Biochemist: A glutamine near the end of a helix stands out at this site on a protein-tyrosine-phosphatase, with an antibody Fv's heavy-chain loop hydrogen bonding to both its side chain and backbone.

Target: MLPQSVPTTPDIENAELTPILPFLFLGNEQDAQDLDTMQRLNIGYVINVTTHLPLYHYEKGLFNYKRLPATDSNKQNLRQYFEEAFEFIEEAHQCGKGLLIHCQAGVSRSATIVIAYLMKHTRMTMTDAYKFVKGKRPIISPNLNFMGQLLESSECNKYFYLNDSNQH

Starting Fv: VH: EVHLLESGGNLVQPGGSLRLSCAASGFTFSDYDMSWVRQAPGKGLEWVSGVNSKRGRTDYADAVKGRFTITRDNSKNTLYLQMNSLRAEDTAIYYCAKAEFSVITGLFGSWGQGTLVTVSS VL: DIQMTQSPSSLSASVGDRVTITCQASQDISTFLAWYQQKPGKAPELRIYDASLRATGVPSRFSGSGSGTDFTFTISSLQPEDIATYYCQQYVRKPWTFGPGTKVDIK

Backbone model:
Amino acid sequence: MLPQSVPTTPDIENAELTPILPFLFLGNEQDAQDLDTMQRLNIGYVINVTTHLPLYHYEKGLFNYKRLPATDSNKQNLRQYFEEAFEFIEEAHQCGKGLLIHCQAGVSRSATIVIAYLMKHTRMTMTDAYKFVKGKRPIISPNLNFMGQLLESSECNKYFYLNDSNQH
Amino acid sequence: EVHLLESGGNLVQPGGSLRLSCAASGFTFSDYDMSWVRQAPGKGLEWVSGVNSKRGRTDYADAVKGRFTITRDNSKNTLYLQMNSLRAEDTAIYYCAKAEFSVITGLFGSWGQGTLVTVSS
Amino acid sequence: DIQMTQSPSSLSASVGDRVTITCQASQDISTFLAWYQQKPGKAPELRIYDASLRATGVPSRFSGSGSGTDFTFTISSLQPEDIATYYCQQYVRKPWTFGPGTKVDIK
């Protein structure tokens, strides 16, 4: 029980595409360009959480795209995107297709939305959802503003879940 | 709490038909994927069929495709399995299974007690 | 299809013993593996999911580990109520497939 192959220093550029759930993948801009891998994993949906990176394979008609314009900044509001992101992710799941969510590095913006999704749909606490994603993709590090937005969503946890399951 | 109750298991001849039901309570039925899993006497577990929560997509194990039909009635909180052209190898206890999480198909968090189907001449 | 195998097929152990069951998948399934306990005459019950996470209410003596193709289920101190058959199951790709089971008895 001793060999450990993971580097001690995060290698953000060489991070591999991360399966968070059987259909839900978290990645970087290179993963969004890797057509062969996306097809092998049955990805049919892509969320791009950037203002400026291309929808890399848009013209091929192989993927349904959603852009959530965002920067990795202390002033960016990601919470405004949660509901529409969750609906798009659920659409992929219900159609039997995989979904790639990415930003530039797959460290902050897209990771934040994945953590929020798990909080809503598996009822994990923010801490448990963060640990779950961090355990699978060790390089994630949402900025403090995004962590604050996750905390705000957690404190509305009852409302968040009750509105989804019990309708209002 | 979650409660799943199967019914409709019976003795039938090869080539016959049978319809299983699973009455569900204790959770929002329409939010969860549902499956049938079977277990032949003295044998292991075999997934038979599933239906997703929102769009009603269905899937089947190869051994039952074309013979079995899974349906759900969300207004009655009931899952069904119509089994046609039954064969001896379909003899098993049939379990109704609920997904543990609404977004993870194939992870069976709750199970009914099962209903026995015997196909014998 | 993803084939699941288990070892051993059966075992007997004394109360208090550490029990280990292994499971192998024919393809990489990441961590998307569950362990079920089926007591005699009863329905299966989920014990472990995502390879290592205990389902709600599962005693801490139950644990799981592994990723990729090789997985381990451990009962740290076997109790009389743990007499059951244990199944692994992958949930990454349809058809959802189970291992053949490991029957655990008390000596």

Structural biologist: That is target Q94. Numbering is sequential along each chain; HC and LC mark the binder's heavy and light chains. Structures and outcomes alike come from prediction, with no assay behind them.

Biochemist: What does the first trial, HC R55G/T105D, do?

Structural biologist: In CDR-H2, R55 hydrogen bonds through its backbone to target Q94 and rests against Q94 and C95; in CDR-H3, T105 hydrogen bonds to target H93. The variant is expected to be a stronger binder and becomes the current lead. G55 makes no lasting contact, D105 keeps the bond, and HC R57 gains target G96. A carboxylate may suit the histidine, but either mutation could be responsible.

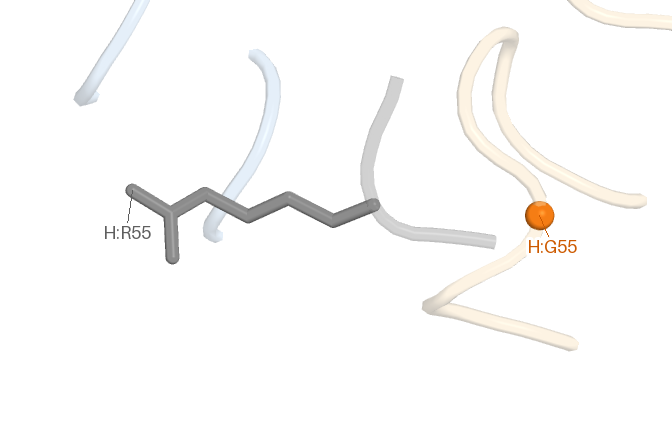
HC R55G, with the old binder overlaid on the new pose, old side chain gray, new residue orange, and no target residue (otherwise blue) near enough to draw. Here and below, any dashes link polar atoms that lie close in one sampled model; the description keeps to bonds found in a majority of the models.

Biochemist: And HC S102T with LC W96Y?

Structural biologist: S102 grazes target H93 and H121; W96 has no steady contact. Expected binding is essentially unchanged, so neither is kept. T102 hydrogen bonds to H121 and HC N52 settles against target Q94, without evident benefit.

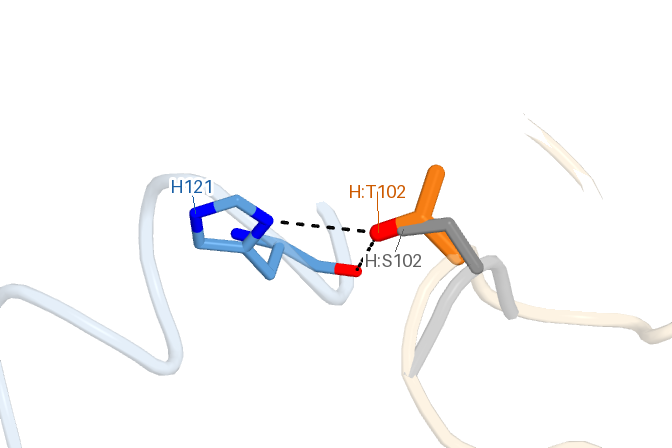
HC S102T beside target H121.

Biochemist: What about HC V103G with LC F32H?

Structural biologist: V103 nestles against target L21, Y117 and H121, while F32, in CDR-L1, covers target P19 through P22. This is expected to be a much weaker binder, with no reliable pose. Both mutations remove hydrophobic surface around L21, a likely cause.

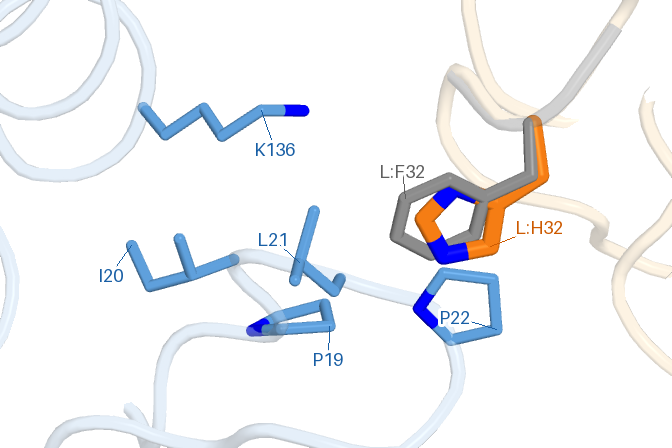
LC F32H overlaid on the earlier pose, with target P19–P22 and K136.

Biochemist: HC S102H with LC F32I?

Structural biologist: The same lightly touching serine and packed phenylalanine change. A far weaker binder is expected, and its placement is uncertain. Isoleucine may be no substitute for a flat ring, or histidine may crowd its neighbors.

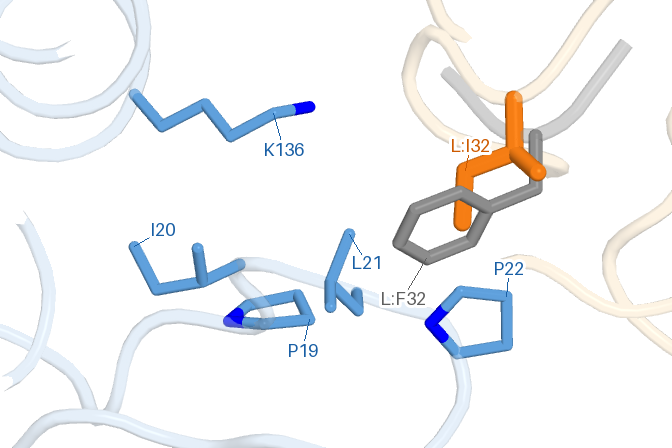
LC F32I with target P19–P22 and K136.

Biochemist: How does HC I104D with LC F32T fare?

Structural biologist: I104, like F32, lies against target L21. Predicted binding falls sharply, and no pose is convincing. Burying a charge beside leucine is probably costly, as is losing the ring.

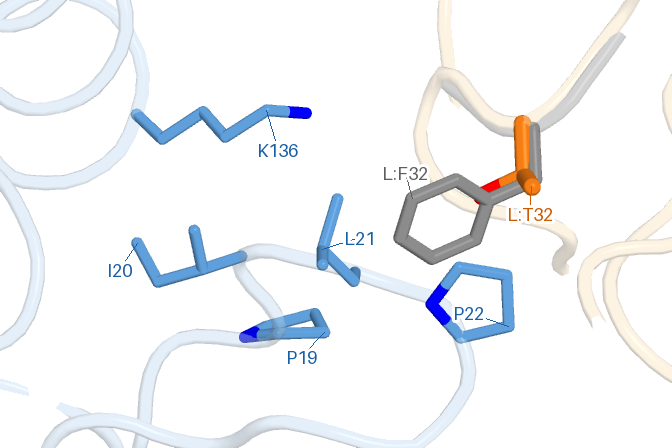
LC F32T overlaid on the earlier pose, with target P19–P22 and K136.

Biochemist: What happens with LC S30K/D50G?

Structural biologist: S30 brushes target P19. D50, in CDR-L2, meets target F132 and forms a salt bridge with K136. The pair is expected to make a much weaker binder, without a trustworthy pose. Removing the acid while adding lysine plausibly disfavors the approach to K136.

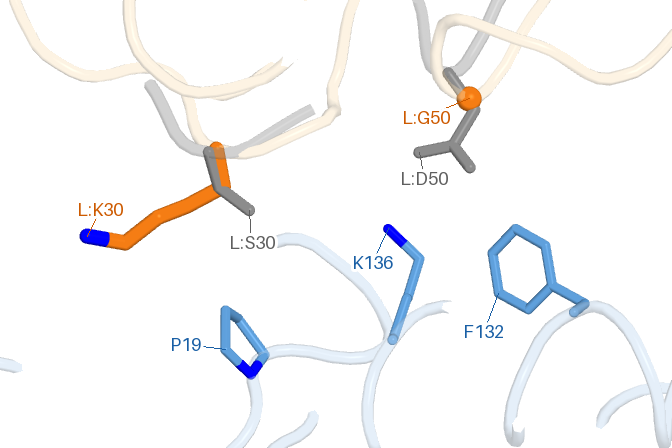
LC S30K/D50G with target P19, F132 and K136.

Biochemist: And HC G56T/A99P?

Structural biologist: Neither original residue steadily touches the target. We expect a stronger binder, which becomes the current lead. The replacements make no lasting contact either, but HC R57 gains a hydrogen bond to the target Q94 backbone. Both restrict backbone freedom, perhaps steadying CDR-H2 and CDR-H3.

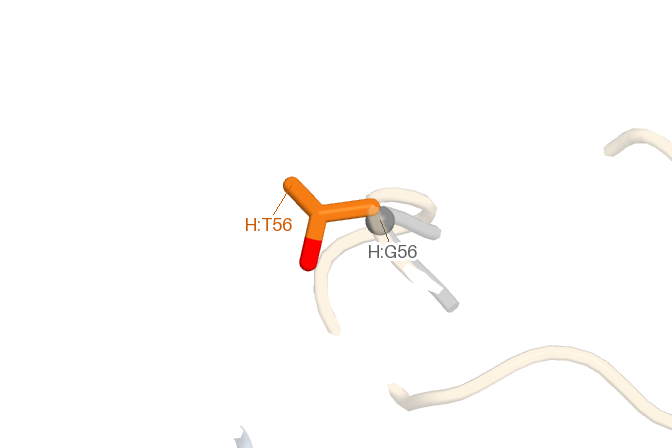
HC G56T, with no target residue near enough to draw.

Biochemist: What of HC R57W with LC S30M?

Structural biologist: R57 has that backbone bond and leans on target G96; S30 skims target P19. A much weaker binder is expected. M30 packs against P19, but W57 only grazes Q94, and HC K54 loses its packing there. Tryptophan probably cannot match arginine's flexible reach.

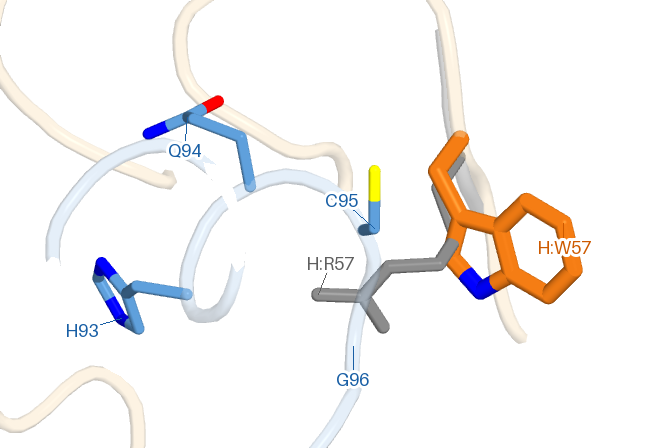
HC R57W with target H93–G96.

Biochemist: HC R57G with LC F32D?

Structural biologist: These replace the arginine at target Q94 and G96 and the ring over P19–P22. The result is expected to be a far weaker binder, with no dependable pose. Glycine cannot supply the side-chain bond, and aspartate seems ill suited to a nonpolar patch.

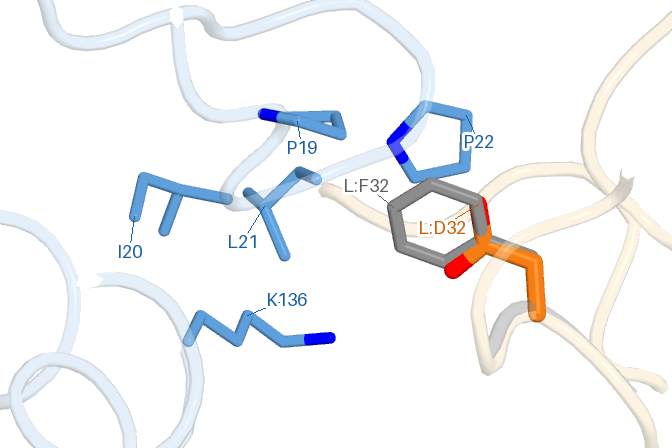
LC F32D with target P19–P22 and K136.

Biochemist: What does HC P99A/S102T do?

Structural biologist: P99 has no steady contact, and S102 lightly meets target H93 and H121. Here a weaker binder is expected. T102 still only brushes them, while HC I104 loses target P22 and HC D105 loses H93. S102T appeared earlier in a neutral pair, so I suspect the proline holds CDR-H3 in shape.

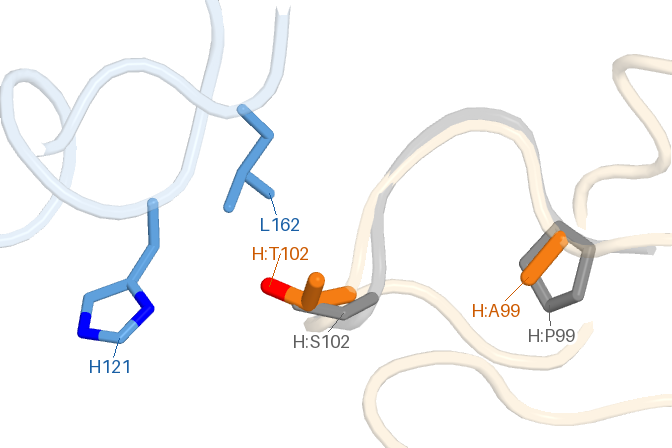
HC P99A/S102T with target H121 and L162.

Biochemist: And HC T28N with LC F32Y?

Structural biologist: T28, in CDR-H1, makes no lasting contact; F32 spans target P19–P22. This variant is expected to be a weaker binder. Y32 hydrogen bonds to the L21 backbone and packs against L21 and P22, but gives up P19 and I20, while HC I104 loses P22. Accommodating the hydroxyl may shift the ring.

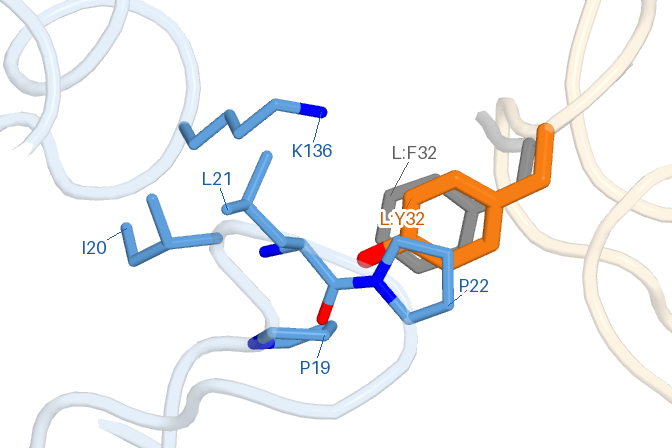
LC F32Y with target P19–P22 and K136.

Biochemist: How about HC F27L/V103I?

Structural biologist: F27 has no steady contact; V103 sits against target L21, Y117 and H121. It should bind about as well, by prediction, so the current lead stands. I103 additionally reaches target T122, but HC R57 loses its Q94 bond and HC I104 loses P22, possibly offsetting that.

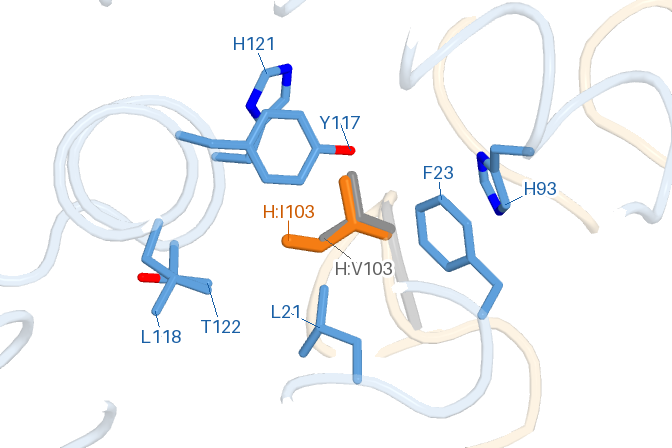
HC V103I among target L21, F23, H93, Y117, L118, H121 and T122.

Biochemist: HC F101Y with LC F32V?

Structural biologist: F101 rests on target T122, and F32 on P19–P22. Expect a much weaker binder, with its position unresolved. Valine is probably too small to cover that patch, though the added hydroxyl could contribute.

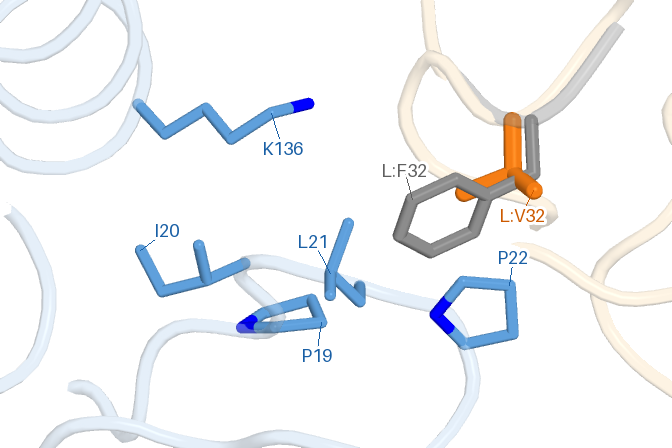
LC F32V with target P19–P22 and K136.

Biochemist: What about HC R57I/S102Q?

Structural biologist: R57 engages target Q94 and G96; S102 is at the edge of H93 and H121. The expectation is a weaker binder. Q102 remains peripheral, and I57 packs against target C95, but its side chain cannot hydrogen bond, which may explain the decline.

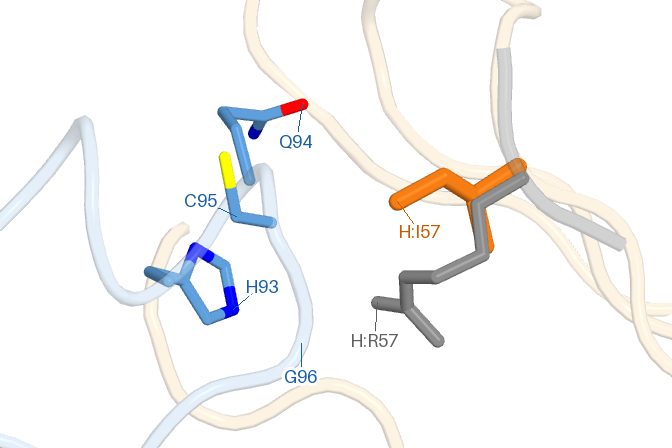
HC R57I with target H93–G96.

Biochemist: And HC D33S with LC V92A?

Structural biologist: D33 just reaches target H93, and V92, in CDR-L3, just reaches target P22. Together the mutations are expected to give a stronger binder, now the current lead. S33 makes no steady contact, A92 still skims P22, and HC R57 moves its bond from the target Q94 backbone to that of C95. These contacts do not clearly explain the gain.

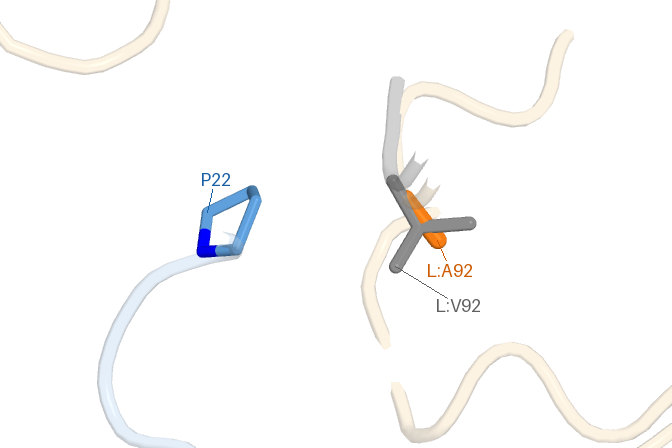
LC V92A beside target P22.

Biochemist: HC S53T with LC F32K?

Structural biologist: S53 hydrogen bonds to target Q94, and F32 covers P19–P22. A far weaker binder is expected, with no credible pose. Lysine would put a charge on the nonpolar patch near target K136, though threonine could also disturb the Q94 bond.

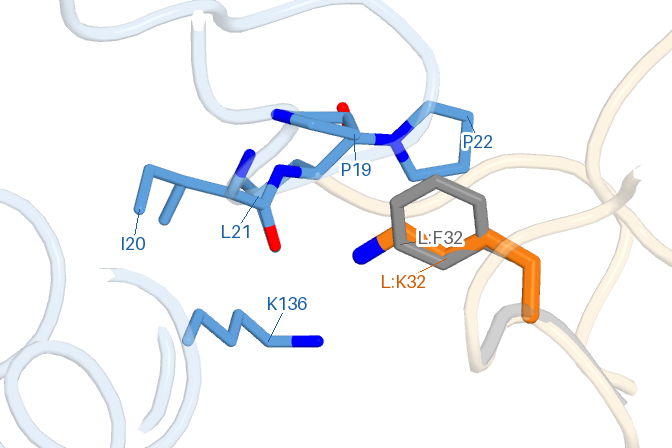
LC F32K overlaid on the earlier pose, with target P19–P22 and K136.

Biochemist: Which design is best overall?

Structural biologist: The one carrying HC D33S/R55G/G56T/A99P/T105D and LC V92A. It is expected to be a much stronger binder than the start, with a confidently modelled interface.

Final Fv: VH: EVHLLESGGNLVQPGGSLRLSCAASGFTFSDYSMSWVRQAPGKGLEWVSGVNSKGTRTDYADAVKGRFTITRDNSKNTLYLQMNSLRAEDTAIYYCAKPEFSVIDGLFGSWGQGTLVTVSS VL: DIQMTQSPSSLSASVGDRVTITCQASQDISTFLAWYQQKPGKAPELRIYDASLRATGVPSRFSGSGSGTDFTFTISSLQPEDIATYYCQQYARKPWTFGPGTKVDIK

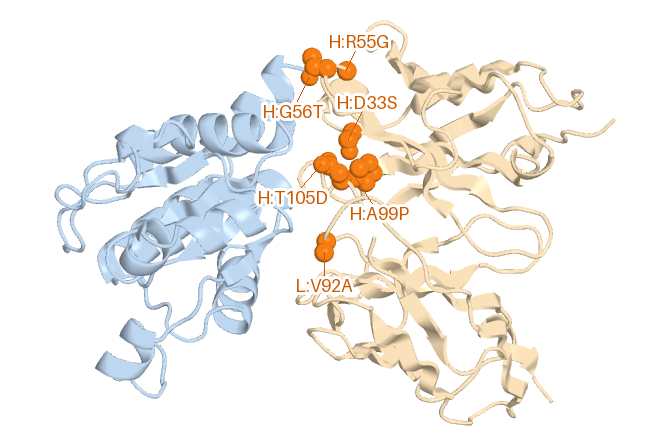
The final complex, target pale blue and binder pale orange, with side chains that differ from the start as orange spheres.

Biochemist: So what does this target want?

Structural biologist: The predictions favor hydrophobic cover for target P19–P22 and the nearby Y117, H121 and T122: phenylalanine at LC 32 and HC 101, valine or isoleucine at HC 103, and isoleucine at HC 104, with LC Y91 against P22. Target H93–G96 takes hydrogen-bonding partners: HC N52, S53, R57 and D105, with proline at HC 99 perhaps supporting CDR-H3. Target K136 pairs with LC D50 and T31, while LC L53 covers target F132.

They argue against replacing LC F32, HC R57 or LC D50, and against putting charge on the nonpolar patch. Every trial changes two residues, so these individual preferences remain inferences.